# Side-chain swaps in a minibinder against Tlp

The target is the small, acid-soluble spore protein Tlp from Bacillota.

Target sequence: MTDLNRENLTDNKPDDRSDNVDKLQEMVTNTIENIEEAHDALATASDEEKEQIEQKNERRNAALKGLRKEIKDEYAYQQRKE

Starting binder: SSEAEKIYREFEKEMNQLQEEAKKNGMSPRELKKKIFEISDKYIKLLEKELGPEAGKQIRRIVNLLFSDEESLEEFIGPFLFLLRHIIKKFQ

Modelled complex:
């Protein structure tokens, strides 16, 4: 049996928990990048725009706290599987 | 690279030693956080030199995410080392 039969199964491959770690790292990176971009935008923002940017970043910071917890939970899961 | 793996093992060793020291001595969260960042700064510089500036940037982001909040610092040393290993593999 050759690897070619399994290599034809793209996007529909059963979940691999290693994808969860990669997804968590990507979510962290994207959220931090959005915060950094929003912070740069403050330099030219009106007072109203500054308030909106700061509110969005408060939500992004709350999301990061959730990601911190998800990382701990994923590590605990990985330790039980290994 | 084998050099990156050697750096990882030394980083891991120092973090595990710190975790044990914190348990034995009743180290305050503020002192534990300070030591985590000191150890991390040393090894991030080494890993950045070996793997490039983007790797260093990503590792520093993870350190800040997991250890800026003084809540439950000891519980995040294992998760940190786990994520660090994945980042290193990504950049080798």
């Amino acid at each position: 049996m050759t690897d070619l039969n399994r290599e034809n199964l793209t996007d529909n491959k059963p979940d691999d928990r290693s994808d969860n770690v990669d997804k968590l790292q990507e979510m962290v990176t994207n959220t931090i990048e959005n915060i950094e971009e929003a912070h740069d935008a403050l330099a030219t923002a009106s007072d109203e725009e500054k308030e909106q940017i700061e509110q969005k970043n408060e939500r992004r910071n709350a999301a990061l706290k959730g990601l911190r917890k998800e990382i701990k939970d994923e590590y605990a899961y990985q330790q039980r599987k290994e | 690279s084998s050099e990156a793996e050697k750096i990882y093992r030394e980083f891991e060793k120092e973090m595990n030693q710190l975790q044990e020291e914190a348990k034995k001595n009743g180290m305050s969260p503020r002192e534990l956080k300070k030591k985590i960042f000191e150890i991390s700064d040393k090894y991030i510089k080494l890993l950045e030199k070996e793997l490039g500036p983007e790797a260093g940037k990503q590792i520093r982001r993870i350190v800040n995410l997991l250890f800026s909040d003084e809540e439950s610092l000891e519980e995040f040393i294992g998760p940190f080392l786990f994520l660090l290993r994945h980042i290193i593999k990504k950049f080798q």

All structures and binding effects described here come from computation, not from measurement.

1. The first candidate makes the swap F76→G in helix 4 of the binder, where the phenylalanine rests against target R68 and K72. This is predicted to be strongly deleterious, so the starting design remains the parent. G76 holds no lasting contact with the target, and binder Q58 and L66 lose theirs too. The ring probably supports the interface by covering the aliphatic stems of the two basic side chains, and glycine may also loosen the helix.

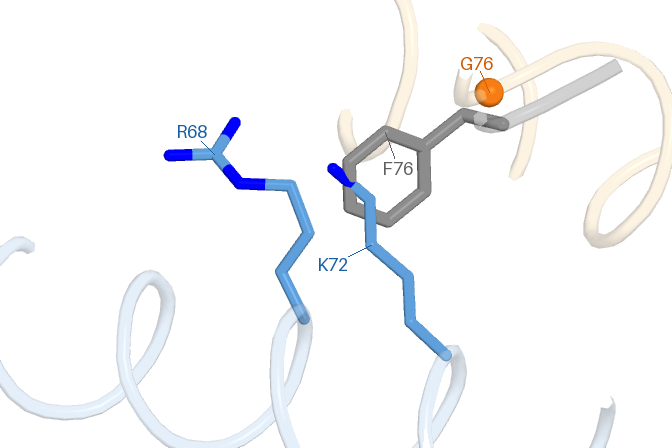
F76→G beside target R68 and K72, with the old side chain in gray, the new one in orange and target residues in blue. The close-ups each come from a single predicted structure, whose polar contacts are dashed; the discussion ignores those that don't recur across predictions.

2. R30→E reverses a charge in helix 2, at a position that does not engage the target. The swap is predicted to be neutral and is not kept. E30 also stays clear of the target, which likely explains why its charge matters little.

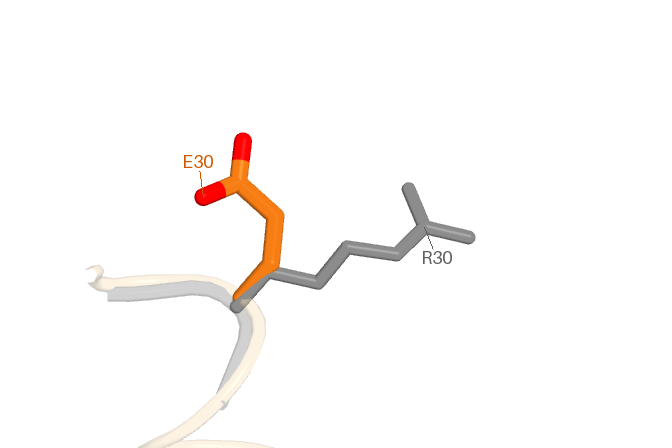
R30→E, with no target residue near enough to show.

3. This candidate combines R61→K, P79→E and L83→R. In helix 3, R61 lies against target I32 and forms salt bridges with target E33 and E36. In helix 4, P79 touches target Y75, while L83 meets target Q25 and I71. The set is predicted to impair binding severely and is dropped. No reliable bound arrangement emerges. Placing charges at two nonpolar contact sites is a plausible cause, though the swaps cannot be separated.

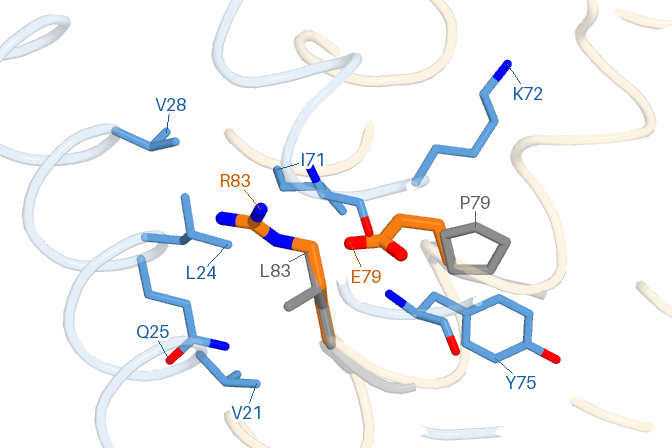
L83→R and P79→E overlaid on the parent's pose, near target Q25, I71 and Y75.

4. Q58→E, I62→R and L66→F all fall in helix 3. Q58 hydrogen-bonds to target T29, I62 only grazes target V28, and L66 touches target I71 while its backbone bonds to target R68. Together they are predicted to improve binding, and this candidate becomes the parent. E58 keeps the T29 bond. R62 lies along target V28 and hydrogen-bonds to target T29 and Q25, including the Q25 backbone. F66 covers target R68 and I71, and binder D69 trades a backbone bond to R68 for a salt bridge. The longer arginine and broader ring may fill the interface better, but neither is tested alone.

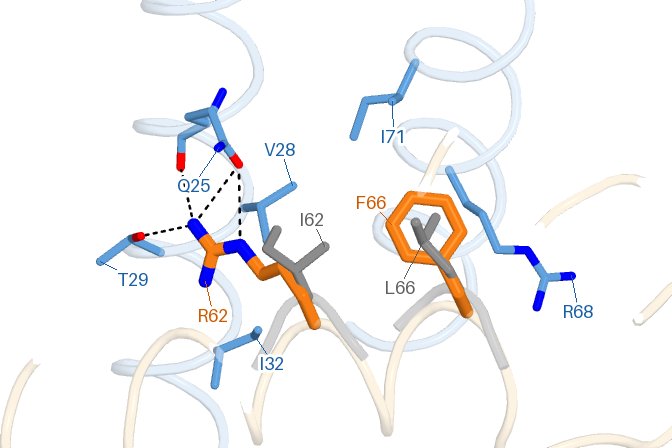
I62→R and L66→F among target Q25, V28, T29, R68 and I71.

5. Next come R61→I, F66→Y and E75→D. R61 contacts target I32 and E36, F66 sits against target R68 and I71, and E75, in helix 4, forms a salt bridge with target K72. The combination is predicted to be highly deleterious, and the parent stands. The binder's placement becomes uncertain. A lost positive charge, a hydroxyl added near nonpolar surface and a shortened acid could each contribute.

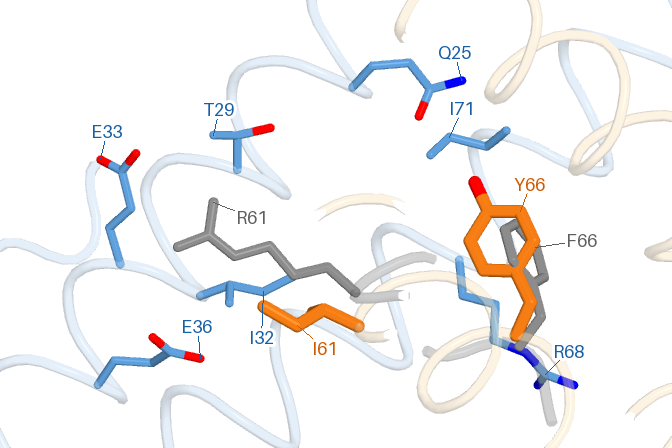
R61→I and F66→Y near target I32, E33, E36, R68 and I71.

6. F76→V puts a small, branched side chain in place of the ring that lies on target R68 and K72. It is predicted to impair binding and is set aside. V76 still touches K72 but no longer reaches R68. Valine costs less than glycine did in the earlier parent, which suggests that this position benefits from enough nonpolar bulk to span both residues.

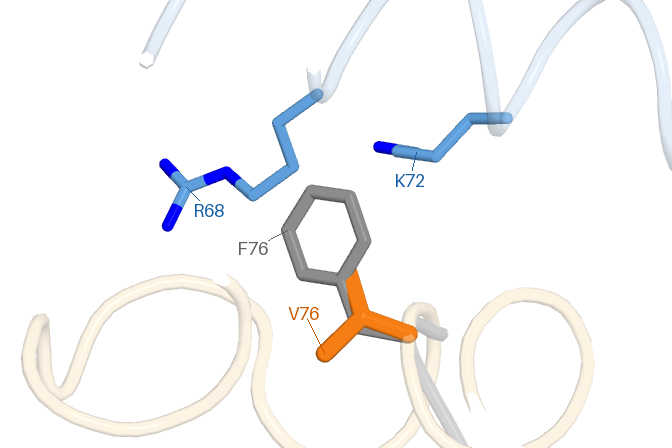
F76→V next to target R68 and K72.

7. L65→Q changes a helix 3 residue that touches target V28 and L64 and bonds through its backbone to target R68. The predicted effect is neutral, so the parent keeps leucine. Q65 preserves both nonpolar contacts and hydrogen-bonds to the backbone of target L64. Binder D69 gains a salt bridge with target K65, while binder E58 and R62 each lose a hydrogen bond. These gains and losses may roughly cancel.

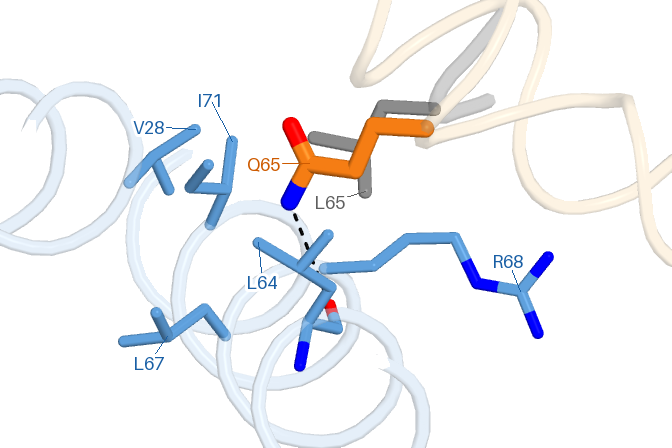
L65→Q beside target V28, L64 and R68.

8. F76→W, G78→L and F82→L alter helix 4. F76 covers target R68 and K72, G78 just brushes target Y75, and F82 nestles among target V21, Y75 and Q78. This candidate is predicted to impair binding greatly and is discarded. It yields no dependable complex. Added bulk at 76 and 78 could crowd the interface while the smaller residue at 82 leaves a gap.

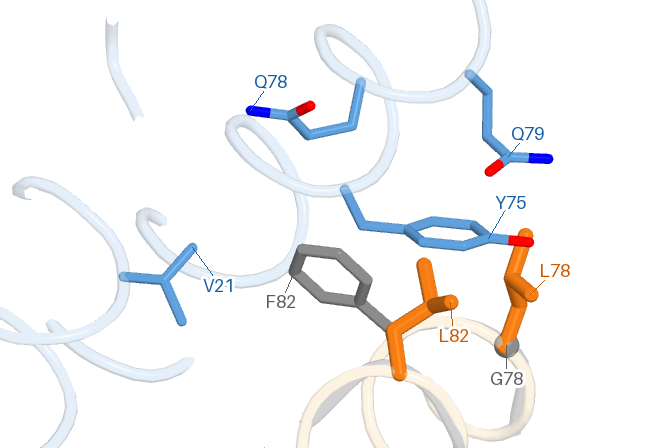
F82→L and G78→L superimposed on the parent's pose, near target V21, Y75 and Q78.

9. E58→Q restores the original residue at the position that hydrogen-bonds to target T29. The reversal is predicted to be neutral, and E58 stays. Q58 makes the same bond, so the charge appears unimportant. The gain in candidate 4 therefore probably comes from position 62, position 66 or both.

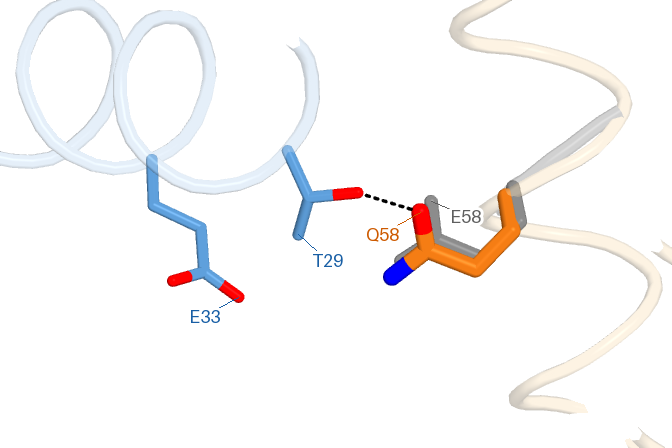
E58→Q near target T29 and E33.

10. The swaps here are R61→Y, L65→G and H86→I. R61 engages target I32 and E36, L65 meets target V28, L64 and R68, and H86, in helix 4, leans on target V21. The set is predicted to be very deleterious and is not adopted. How this variant would sit on the target is unresolved. It gives up both the charge at 61 and the side chain at 65, and either loss might matter.

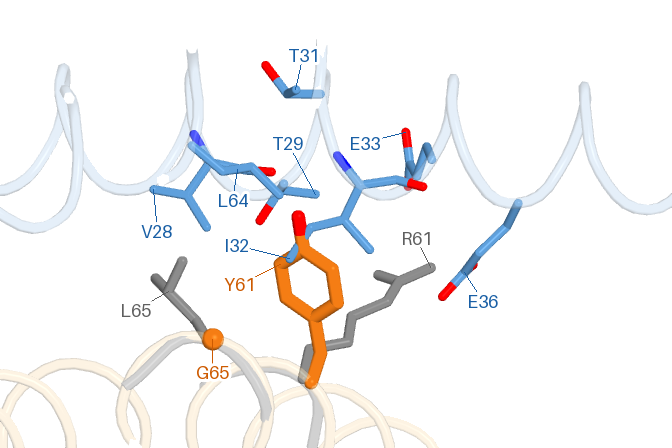
R61→Y and L65→G placed on the parent's pose, near target V28, I32, E36 and L64.

11. F66→W, F82→L and L83→F resize three hydrophobic residues. F66 contacts target R68 and I71, F82 contacts target V21, Y75 and Q78, and L83 contacts target Q25 and I71. The candidate is predicted to impair binding, leaving the parent unchanged. W66 retains both partners, but L82 keeps only Y75, and F83 merely skims target Q25 and T29. Binder L65 also loses target V28 and R68. A poorer fit along helix 4 is the likeliest explanation, although no swap is isolated.

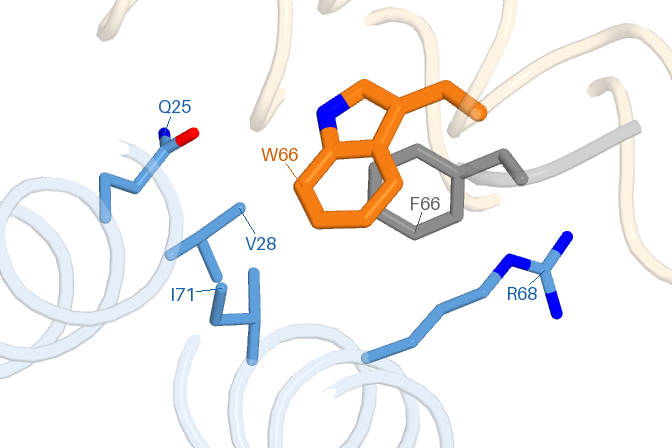
F66→W beside target R68 and I71.

12. This candidate carries K45→R, R62→Q and H86→N. K45, in helix 2, has no stable partner on the target. R62 bonds to target Q25 and T29 and lies along target V28, and H86 touches target V21. The net effect is predicted to be neutral, and none is carried forward. R45 stays out of the interface, and Q62 makes only glancing contact with V28 and T29. N86 keeps V21 and adds a hydrogen bond to target D22. That bond may offset the losses at 62, or the arginine may matter less than its contacts suggest.

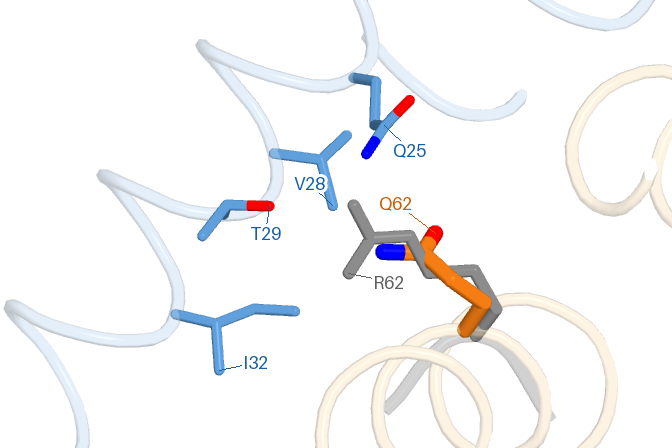
R62→Q near target Q25, V28 and T29.

13. S2→T, D69→K and F91→Y are made together. S2 in helix 1 and F91 in helix 4 do not engage the target, while D69, in the loop between helices 3 and 4, pairs with target R68. The trio is predicted to be deleterious and is rejected. None of the new residues holds a contact with the target. The charge reversal is the main suspect, since it removes the salt bridge and puts lysine near target K65 and R68.

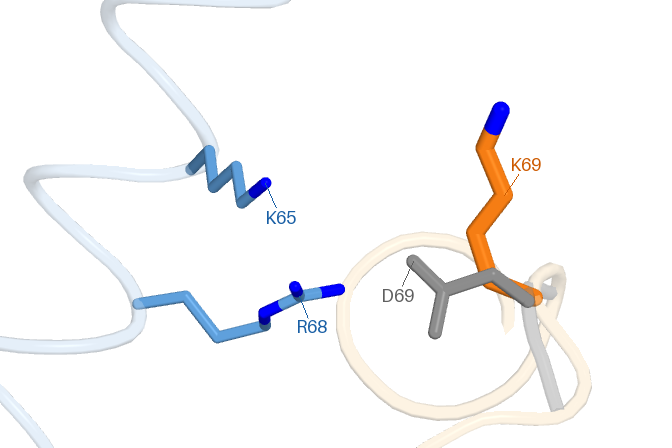
D69→K near target K65 and R68.

14. E58→D shortens the side chain that hydrogen-bonds to target T29. The swap is predicted to impair binding, so glutamate remains. D58 hardly reaches T29, and binder R62 loses its bond to the backbone of target Q25. Because glutamine serves as well as glutamate, length seems to count for more than charge here.

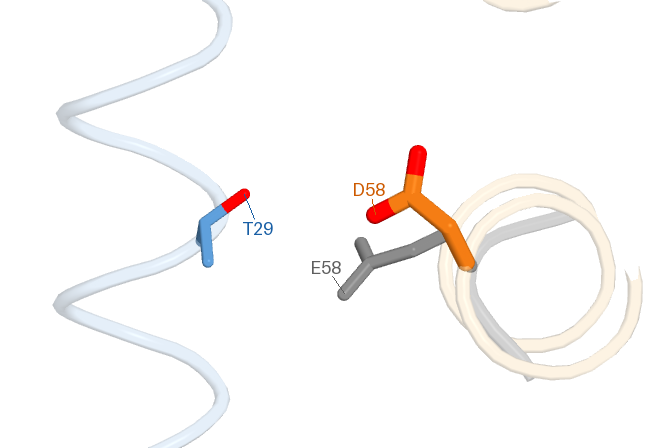
E58→D beside target T29.

15. R62→N, F66→W and F82→K span helices 3 and 4. R62 reaches target Q25, V28 and T29, F66 lies on target R68 and I71, and F82 sits among target V21, Y75 and Q78. The result is predicted to be strongly deleterious, and the parent is retained. No trustworthy binding mode appears. Candidate 11 still docks with W66, so suspicion falls more on the short asparagine or on lysine in a largely nonpolar site.

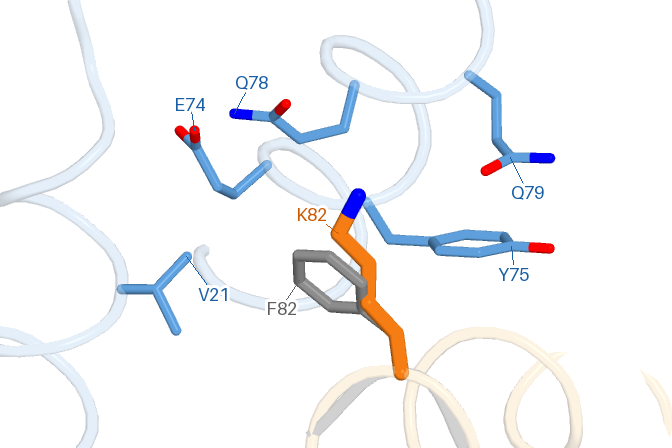
F82→K overlaid on the parent's pose, among target V21, E74, Y75 and Q78.

16. L83→I exchanges leucine for its isomer at the helix 4 position that touches target Q25 and I71. This is predicted to be beneficial, and the candidate becomes the parent. I83 keeps both contacts, and its backbone makes a hydrogen bond to Q25 that the previous parent lacks. Binder L65 now also rests against target R68. Branching closer to the backbone may let the helices settle together more snugly.

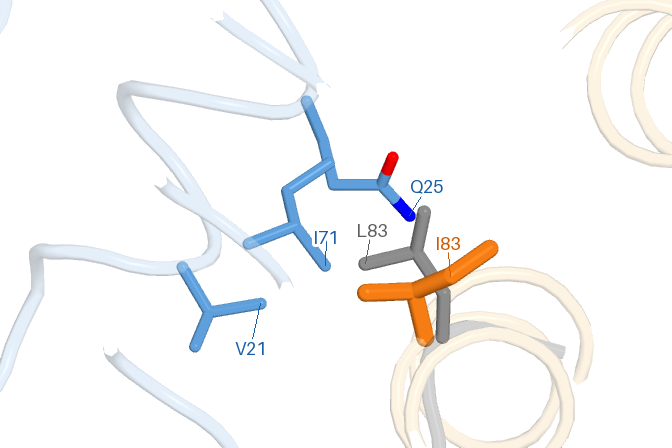
L83→I near target V21, Q25 and I71.

17. F66→L, E75→V and I87→P follow. F66 covers target R68 and I71, E75 pairs with target K72, and I87, in helix 4, lightly touches target Q25. The set is predicted to impair binding sharply and is dropped. The bound position is unclear. Leucine at 66 is compatible with docking in the starting design, so the lost acid and a helix-breaking proline are likelier causes.

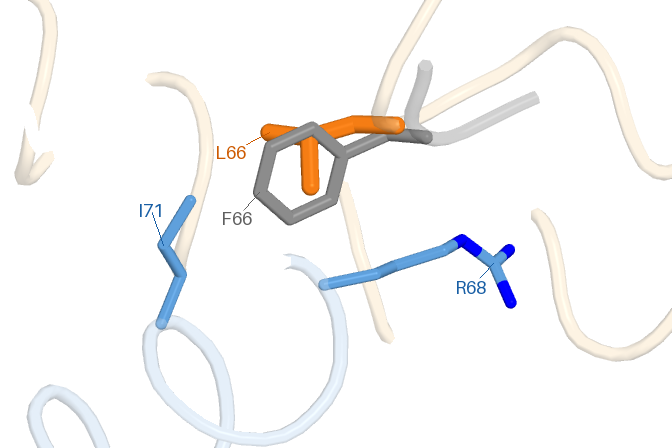
F66→L beside target R68 and I71.

18. This candidate joins R61→V, R62→A and F82→R. R61 contacts target I32, E33 and E36, R62 contacts target Q25, V28 and T29, and F82 contacts target V21, E74, Y75 and Q78. The swaps are predicted to be severely deleterious, and the parent holds. No convincing complex forms. Valine and alanine cannot make the arginines' polar contacts, and arginine at 82 may be a poor substitute for the ring, even with target E74 nearby.

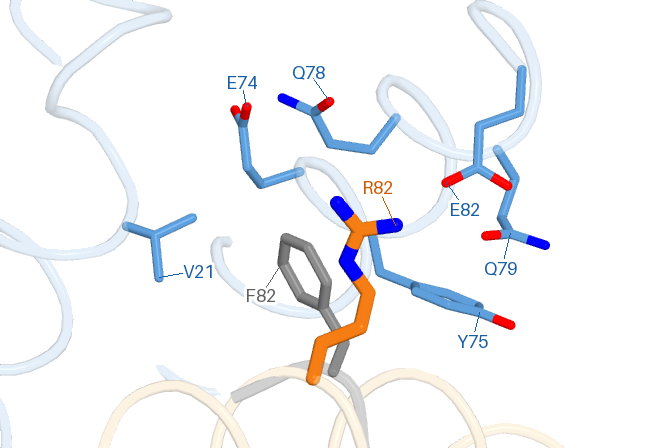
F82→R superimposed on the parent's pose, near target V21, E74, Y75 and Q78.

19. L65→Q, F66→I and D69→Q all change residues that meet target R68. L65 also touches target V28 and L64, F66 also touches target I71, and D69 supplies the salt bridge. The combination is predicted to impair binding heavily and is not kept. The binder finds no well-defined placement. L65→Q alone is neutral in an earlier parent, which points toward the loss of the ring, the acid or both.

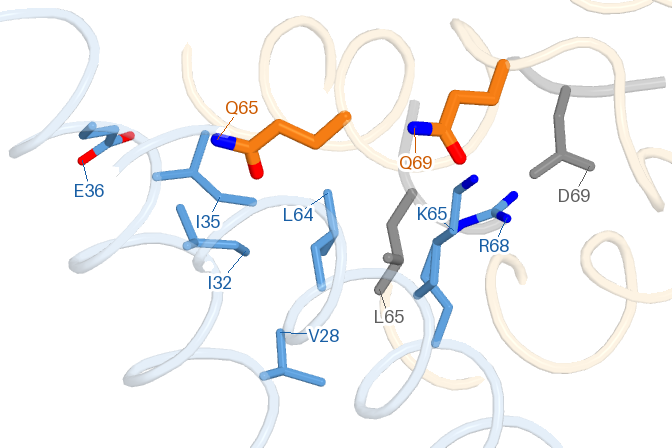
L65→Q and D69→Q near target V28, L64, K65 and R68.

The best design is candidate 16, which carries Q58→E, I62→R, L66→F and L83→I. It is predicted to bind far better than the starting design, and its interface is modelled with confidence.

Final binder: SSEAEKIYREFEKEMNQLQEEAKKNGMSPRELKKKIFEISDKYIKLLEKELGPEAGKEIRRRVNLFFSDEESLEEFIGPFLFILRHIIKKFQ

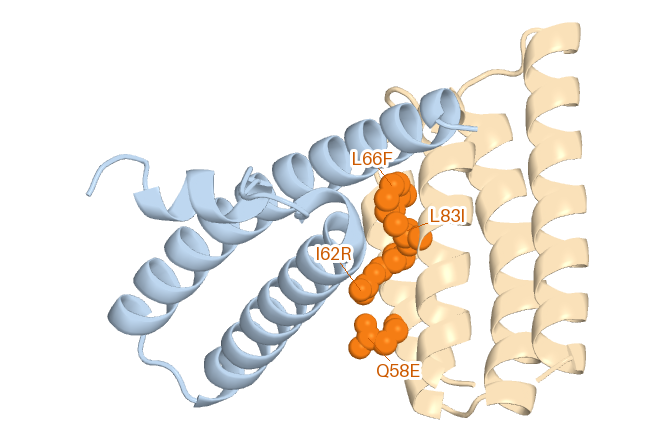
The final complex, with the target in pale blue, the binder in pale orange and side chains that differ from the start as orange spheres.

The predictions favor a binder whose helices 3 and 4 present a nonpolar core bordered by complementary charges. In the core, they favor phenylalanine at 76 across target R68 and K72, and isoleucine over leucine at 83 against target Q25 and I71. Phenylalanines at 66, on target R68 and I71, and at 82, among target V21, Y75 and Q78, also appear well suited, though that evidence comes from combined swaps. Position 65 accepts leucine or glutamine against target V28 and L64.

Around the core, position 58 needs the reach of glutamate or glutamine to meet target T29. The favored design has arginine at 61 facing target E33 and E36, and acids at 69 and 75 facing target R68 and K72, although none of these charges is tested alone. Arginine at 62 bonds to target Q25 and T29 but may be replaceable.

The predictions argue most directly against shrinking the side chain at 76 or 58. More tentatively, they disfavor removing or reversing the paired charges, placing charged residues at 79, 82 or 83, and introducing proline at 87.